Editing a nanobody against a ketosteroid isomerase homolog

The nanobody covers a patch of helix and strand on its target, a ketosteroid isomerase homolog from Pseudomonadota. The surface mixes hydrophobic side chains with polar and charged ones. Every structure here is computed, as is every verdict on whether an edit helps, harms or preserves binding.

Target sequence: MNIEIIHLTSQWDKSVANCDSGSLAKDYIENVEVFDIGTQLVGCEKYKALWNSCFPYFGKSPKVSRRKVKLYAGNDLAFMHFYSKVSGSKIANPDEQPWCRTTVCFQKLSGEWFVVHEHVSMPIDFEKGVPALIMGEP

Starting nanobody: QVQLVESGGGLVQAGGSLRLSCAASRSTISDYTLGWYRQAPGKQRELVADITVLGDTYYADSVKGRFTIARDNAKNTAYLQMNSLKPEDTAVYYCNAESLTAVEPDLWGQGTQVTVSS

This is the structural model for those sequences.
């Protein structure tokens, strides 16, 4: 159970490292809903387009880092949450990148696990109206 | 019952190296975040390094660049390579396996002493 979702996540990371948006979306349902840091979208085509627009900013072999990983799985529903960030050859100081908070929701359909929802956020400093960046070890 | 057993501790001169091992029995470690904690006399236990199920590593600032954590899921073992040891690294080192879910308890080893003489 957990090993299937961990494997799916590992394959997703390889797709990011290869800058391959098609492979990256292979385990997402067609009408997946994504709440991203700067936008929201519905559908695999928009999800792939979002990633294609991001890859140039990371450079070569983007790497996904995750901290405080928790996974809760039933028979046909699961969710995983963690702190995450993506770095690459264009990121001069990866240790100085802020963390995002990410939740990924999965559903088992016809014996296979799919991502049905993904939520990525940063906290907000309400007084200043800007992100309250998560730095260091979360 | 799963148990973690540390080995590789001992006495070493400053500037030396040690490699700690943590072997798990009767279960696999593939579903755990593996970590090393240390506790010096009179101090609180602190996280030294860990490595997630996805291979992400963390190092405390005090050991960054000197220590390297690794996991070998096939051998059911975690490693901590400790280089350029300092007297302040003297502590009991504990292996920890953190469960993926908050409803299951973490696993702890009994600890191994590392002593670094000046």
């Amino acid at each position: 159970m957990n090993i299937e979702i961990i494997h799916l996540t590992s394959q997703w990371d390889k797709s990011v490292a290869n800058c391959d948006s098609g492979s990256l979306a292979k385990d997402y349902i067609e009408n997946v809903e994504v709440f991203d840091i700067g936008t929201q979208l519905v559908g695999c085509e928009k999800y792939k387009a979002l990633w294609n627009s991001c890859f140039p900013y990371f450079g070569k072999s983007p790497k996904v880092s995750r901290r405080k990983v928790k996974l809760y799985a039933g028979n046909d529903l699961a969710f995983m949450h963690f702190y995450s960030k993506v770095s690459g050859s264009k990121i001069a100081n990866p240790d100085e990148q802020p963390w995002c908070r990410t939740t990924v929701c999965f559903q088992k359909l016809s014996g296979e696990w799919f991502v049905v929802h993904e939520h990525v956020s940063m906290p907000i400093d309400f007084e200043k109206g800007v992100p309250a960046l998560i730095m260091g070890e979360p | 019952q799963v148990q973690l057993v540390e080995s590789g501790g001992g006495l070493v001169q400053a500037g030396g190296s040690l490699r700690l091992s943590c072997a798990a029995s009767r279960s696999t470690i593939s579903d755990y975040t593996l970590g090393w904690y240390r506790q010096a006399p009179g101090k609180q236990r602190e996280l030294v390094a860990d490595i997630t199920v996805l291979g992400d590593t963390y190092y405390a600032d005090s050991v960054k660049g000197r220590f390297t954590i690794a996991r070998d899921n096939a051998k059911n073992t975690a490693y901590l390579q400790m280089n350029s040891l300092k007297p302040e690294d003297t502590a009991v080192y504990y292996c920890n396996a953190e469960s993926l879910t908050a409803v299951e308890p973490d696993l702890w080893g009994q600890g191994t002493q590392v002593t670094v003489s000046s």

Residues are numbered sequentially along each chain, without an antibody scheme. Each candidate edits the baseline, the best binder so far, and is compared with it.

Q: Binder Asp50 in CDR2 forms a salt bridge with target Arg67, and Thr101 in CDR3 rests on target Tyr72. What do D50G and T101S do?

A: The candidate ranks worse, and the model cannot place it reliably. Glycine removes a charge and serine a methyl group, so either loss could matter.

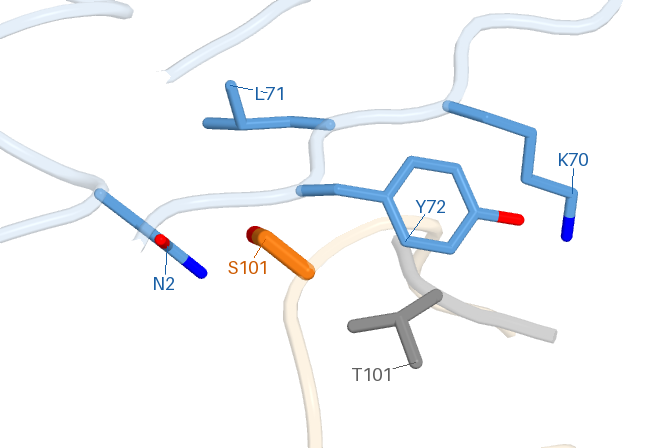
T101S, overlaid on the earlier pose near target Asn2, Lys70, Leu71 and Tyr72, with the old side chain gray, the new orange and the target blue. Only one of the repeated predictions is pictured each time, with dashes for its possible hydrogen bonds; the text goes by what most predictions agree on, which may be fewer bonds.

Q: Binder Leu54 touches target Thr9, Ser10 and Arg66. Binder Leu100 meets target Val69 and Leu71, with a backbone hydrogen bond to the latter. How do L54I and L100V fare?

A: Binding is less likely, by the model, and no dependable pose emerges. Both new side chains branch next to the backbone, but the cause stays unclear.

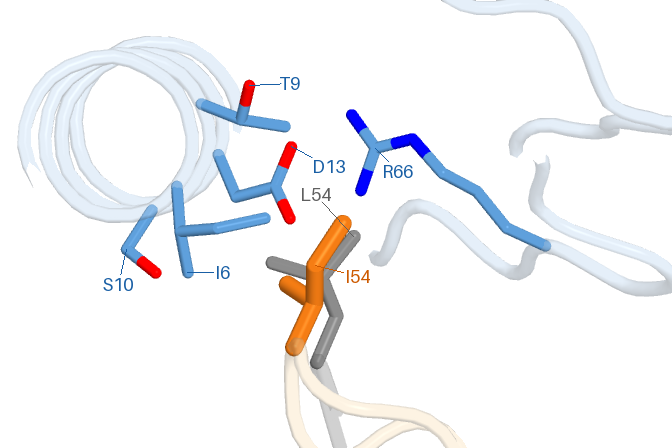
L54I beside target Thr9, Ser10 and Arg66.

Q: Binder Leu100 lies against target Val69 and Leu71, while the Ala102 backbone hydrogen-bonds to target Tyr72. What about L100I and A102P?

A: The modelled interaction gets stronger, and this becomes the baseline. Ile100 keeps leucine's contacts and backbone bond while also reaching target Ile6. Pro102 settles against target Lys70 and Tyr72. Better nonpolar fit, perhaps with a stiffer loop, seems to outweigh the contacts that binder Tyr58 and Ser99 lose with target Arg67 and Lys70.

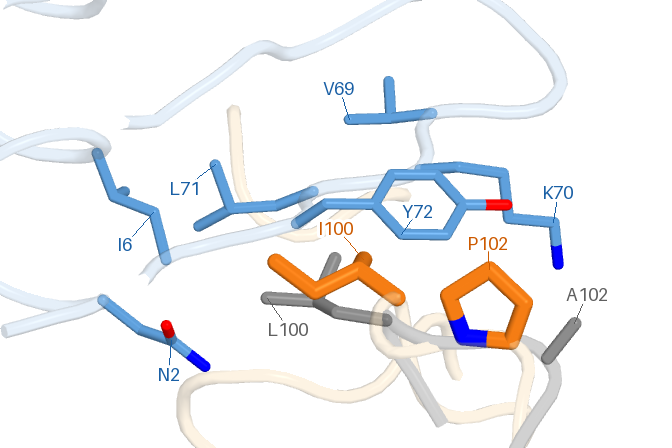
L100I and A102P among target Ile6, Val69, Lys70, Leu71 and Tyr72.

Q: Binder Ser30 in CDR1 grazes target Ile3 and Ile6, and Leu54 meets target Thr9, Ser10 and Arg66. What follows from S30A and L54F?

A: The candidate ranks far better, and both edits carry forward. Ala30 stays peripheral. Phe54 keeps target Thr9 and Arg66, leaves Ser10, and adds Ile6, Val69 and Met80. Binder Asp31 and Thr52 also gain contacts. A ring spanning hydrophobic residues of helix and strands is a plausible reason, though neither edit is tested alone.

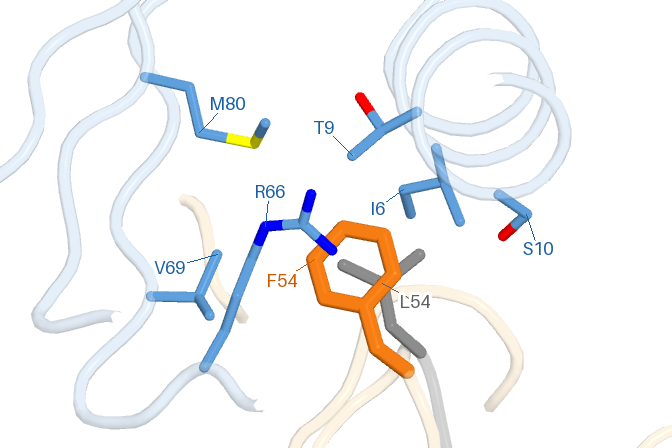
L54F with target Ile6, Thr9, Arg66, Val69 and Met80.

Q: Binder Thr52 touches target Arg67, Thr101 now hydrogen-bonds to target Asn2, and binder Val103 has no steady partner. What do T52N, T101D and V103T bring?

A: By the model, this candidate is more likely to bind, and it becomes the baseline. Asn52 hydrogen-bonds to the backbone of target Arg66, Asp101 only brushes target Asn2 and Leu71, and Thr103 stays unengaged. The new bond may offset losses elsewhere, including the salt bridge from binder Glu98 to target Lys70.

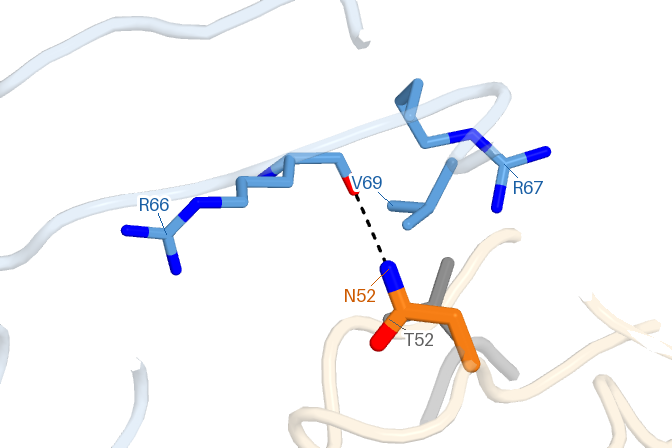
T52N beside target Arg66, Arg67 and Val69.

Q: Binder Asp50 pairs with target Arg67, and Pro102 lies on target Lys70 and Tyr72. How do D50L and P102I compare?

A: They rank far worse, with no trustworthy pose. Leucine cannot form the salt bridge and isoleucine lacks proline's backbone restraint, so both may contribute.

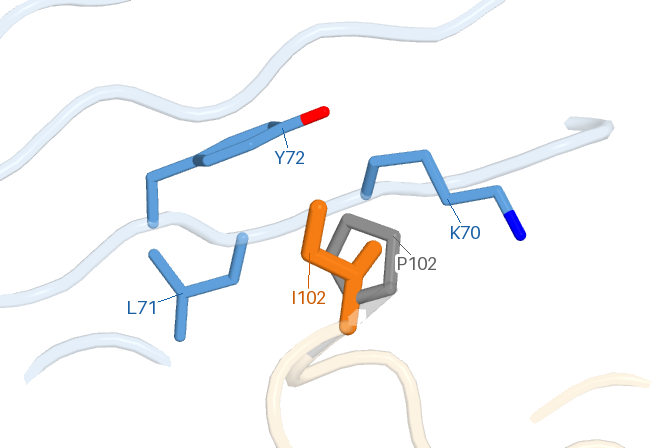
P102I near target Lys70, Leu71 and Tyr72.

Q: Binder Tyr32, Leu34 and Glu104 make no lasting target contact. What happens with Y32K, L34M and E104R?

A: Predicted binding is about the same, and the baseline stays. The new residues do not engage the target either, which probably explains why even the charge changes are tolerated.

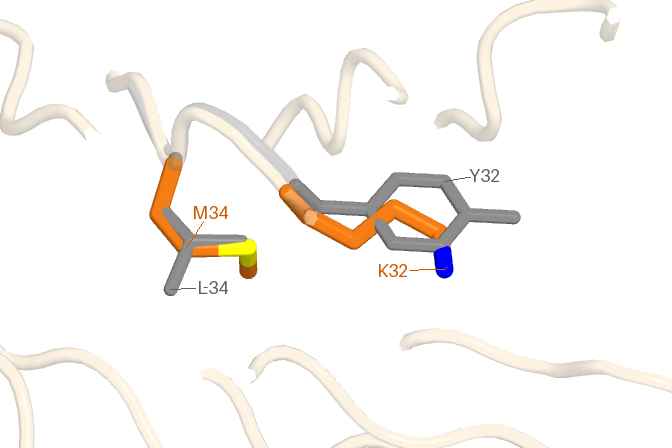
Y32K and L34M, with no target residue close enough to draw.

Q: Binder Asn52 bonds to the backbone of target Arg66, while Asp101 skims target Asn2 and Leu71. What do N52H and D101N change?

A: The modelled interaction gets much weaker. His52 leans on target Arg67 without the hydrogen bond, whereas Asn101 sits much as aspartate does. The missing bond is the likelier cause, although the lost charge could also count.

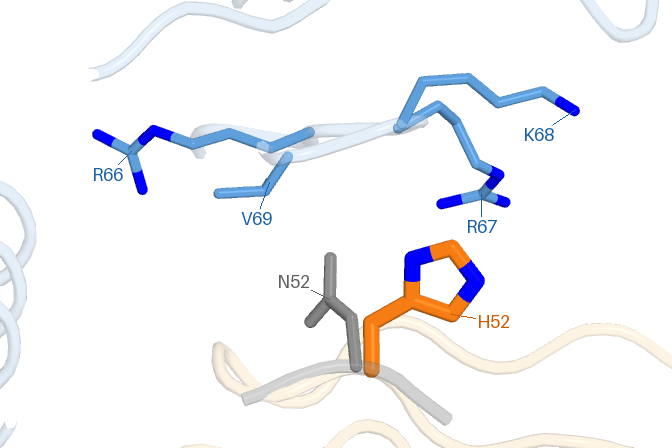
N52H alongside target Arg66, Arg67, Lys68 and Val69.

Q: Binder Ala30 grazes target Ile3 and Ile6, Asp101 brushes target Asn2 and Leu71, and Pro102 meets target Lys70 and Tyr72. What of A30W, D101L and P102I?

A: This candidate ranks far worse. Trp30 spreads over target Asn2, Ile3 and Ile6, and Leu101 sits closer against its neighbours. However, Ile102 loses target Lys70, and binder Asp31 and Val53 lose their helix contacts. Bulk at the rim may disturb the existing fit, as may removing proline.

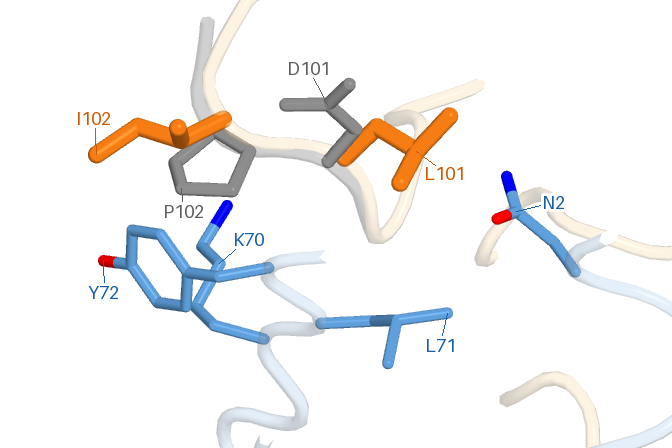
P102I and D101L with target Asn2, Lys70, Leu71 and Tyr72.

Q: Binder Val53 touches target Ile6, and Ile100 sits against target Ile6, Val69 and Leu71. Where do V53L and I100N lead?

A: The model finds binding far less likely. Leu53 adds target Val69, but Asn100 only skims target Lys70 and Leu71 and loses the backbone bond. A polar amide probably suits this hydrophobic spot poorly.

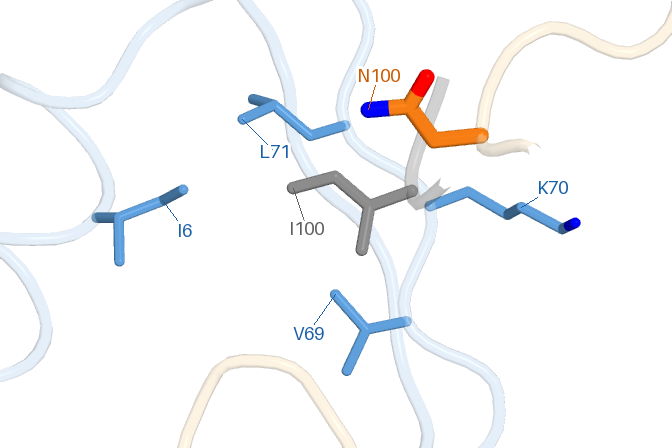
I100N near target Ile6, Val69, Lys70 and Leu71.

Q: Binder Asp50 pairs with target Arg67, and Phe54 contacts target Ile6, Thr9, Arg66, Val69 and Met80. How do D50Q and F54H fare?

A: The ranking is far worse and the pose uncertain. Glutamine lacks the negative charge, while histidine is smaller and more polar than phenylalanine, so two anchors may be compromised together.

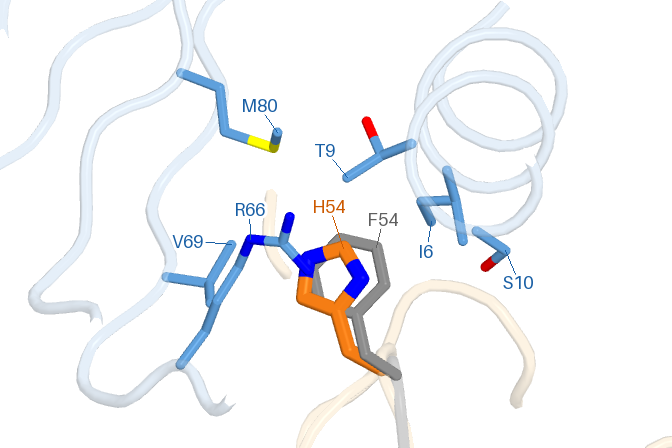
F54H, overlaid on the earlier pose among target Ile6, Thr9, Arg66, Val69 and Met80.

Q: Binder Tyr58 rests on target Arg67 and Glu137, and Pro102 on target Lys70 and Tyr72. What results from Y58N and P102I?

A: The modelled interaction weakens. Ile102 keeps both partners here, but Asn58 scarcely reaches its own, and binder Asp50 loses its salt bridge. The ring at 58 may help hold target Arg67 in position, though losing proline could matter too.

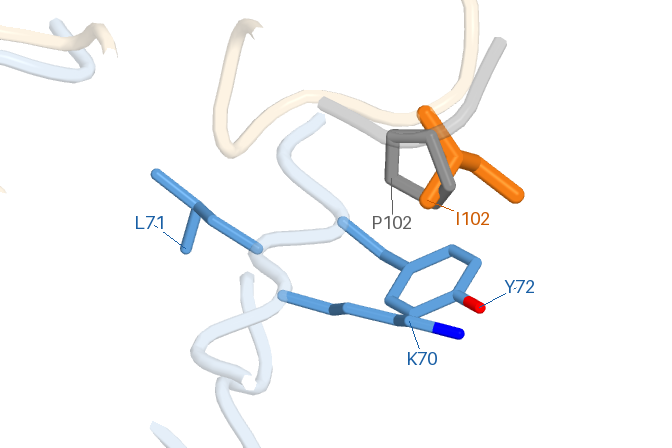
P102I beside target Lys70, Leu71 and Tyr72.

Q: Binder Ile100 contacts target Ile6, Val69 and Leu71, with Pro102 nearby on target Lys70 and Tyr72. What about I100Y and P102K?

A: Predicted binding is much weaker. Tyr100 keeps the backbone bond but loses its packing against target Leu71, Lys102 retains only target Tyr72, and binder Phe54 parts from target Met80. Tyrosine may be too bulky, and lysine may be repelled by target Lys70.

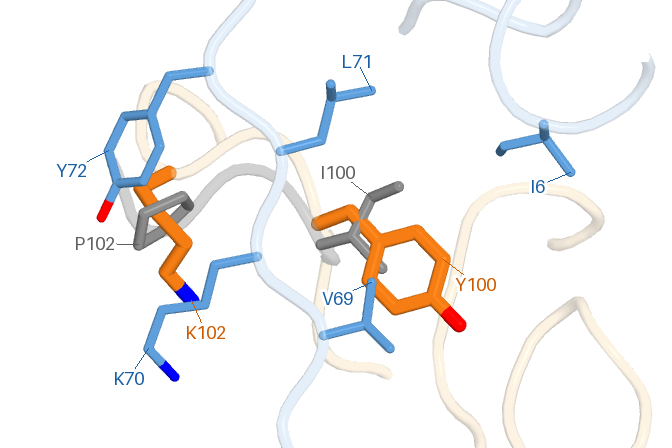
I100Y and P102K among target Ile6, Val69, Lys70, Leu71 and Tyr72.

Q: Binder Asp31 touches target Ile3, and Tyr58 lies against target Arg67 and Glu137. What do D31E and Y58F do?

A: The ranking is essentially unchanged, so the baseline stays. Glu31 reaches target Asn2, Ile3 and Ile6 and hydrogen-bonds to the first, without a net benefit. Phe58 keeps both contacts, suggesting that the hydroxyl is dispensable.

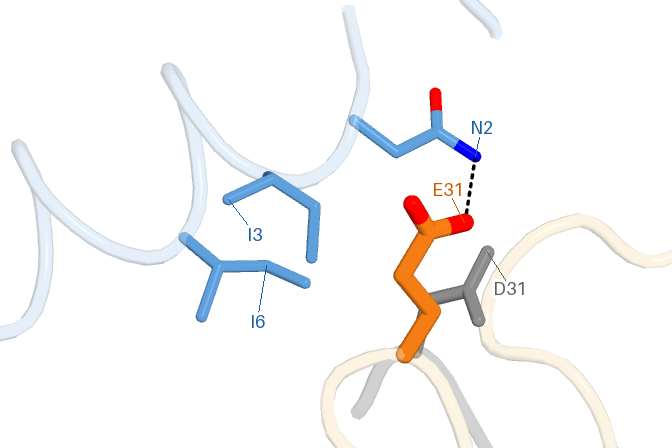
D31E next to target Asn2, Ile3 and Ile6.

Q: Binder Asn52 hydrogen-bonds to the backbone of target Arg66, and Val53 meets target Ile6. How do N52I and V53I compare?

A: The candidate is far less likely to bind, by the model. Both isoleucines touch the same partners, but the Ile52 side chain cannot hydrogen-bond. As with histidine there, contact alone seems a poor substitute for the bond.

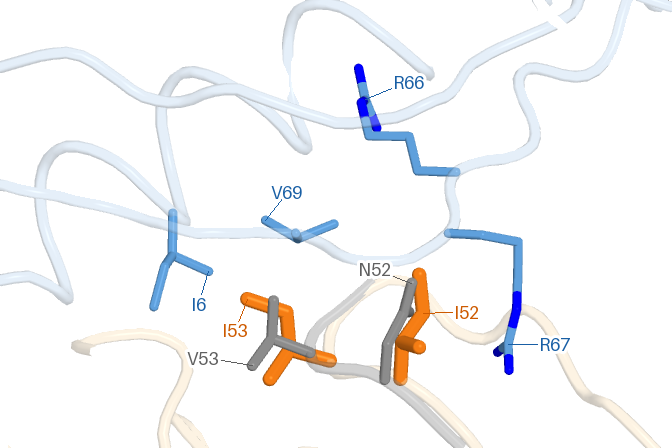
N52I and V53I with target Ile6, Arg66, Arg67 and Val69.

Q: Binder Asp31 contacts target Ile3, and Asp50 forms its salt bridge with target Arg67. What follows from D31T and D50W?

A: The pair ranks far worse. The pose shifts, and Thr31 only grazes target Ile3 and Ile6. Trp50 lies against target Arg67, which binder Tyr58 no longer holds. Trading a charge pair for a bulky ring probably unsettles this region.

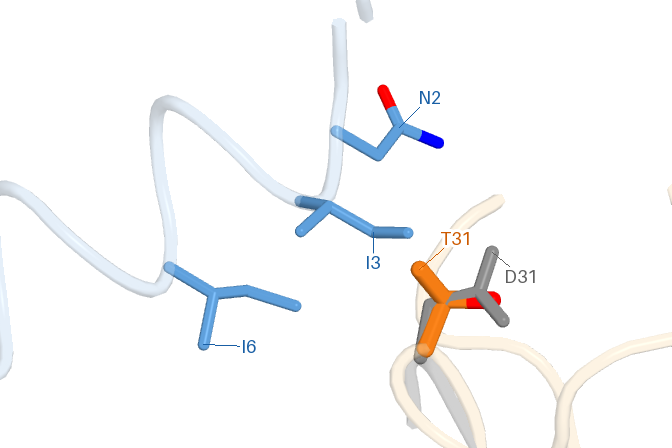
D31T near target Asn2, Ile3 and Ile6.

The best design overall is the fifth candidate, carrying S30A, T52N, L54F, L100I, T101D, A102P and V103T. It ranks far better than the start, and its interface is predicted with confidence.

Final nanobody: QVQLVESGGGLVQAGGSLRLSCAASRSTIADYTLGWYRQAPGKQRELVADINVFGDTYYADSVKGRFTIARDNAKNTAYLQMNSLKPEDTAVYYCNAESIDPTEPDLWGQGTQVTVSS

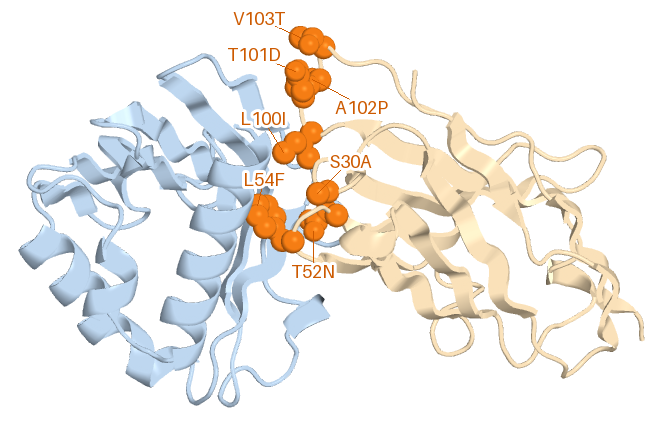
The final complex, with the target pale blue, the binder pale orange and side chains that differ from the start as orange spheres.

Because edits always come in groups, each position's preference is an inference. The predictions favor a hydrophobic centre, with binder Phe54 and Ile100 sharing target Ile6 and Val69, the ring reaching target Met80, and the Ile100 backbone bonding to target Leu71. Around it they favor Pro102 against target Lys70 and Tyr72, Asn52 bonding to the backbone of target Arg66, and acidic Asp50 with an aromatic residue at 58 beside target Arg67.

They disfavor removing the binder's charge at 50, hydrogen bond at 52, ring at 58 or proline at 102, and placing more polar side chains at 54 or 100. Edits away from the interface make little predicted difference, and extra contacts at the rim bring no evident gain.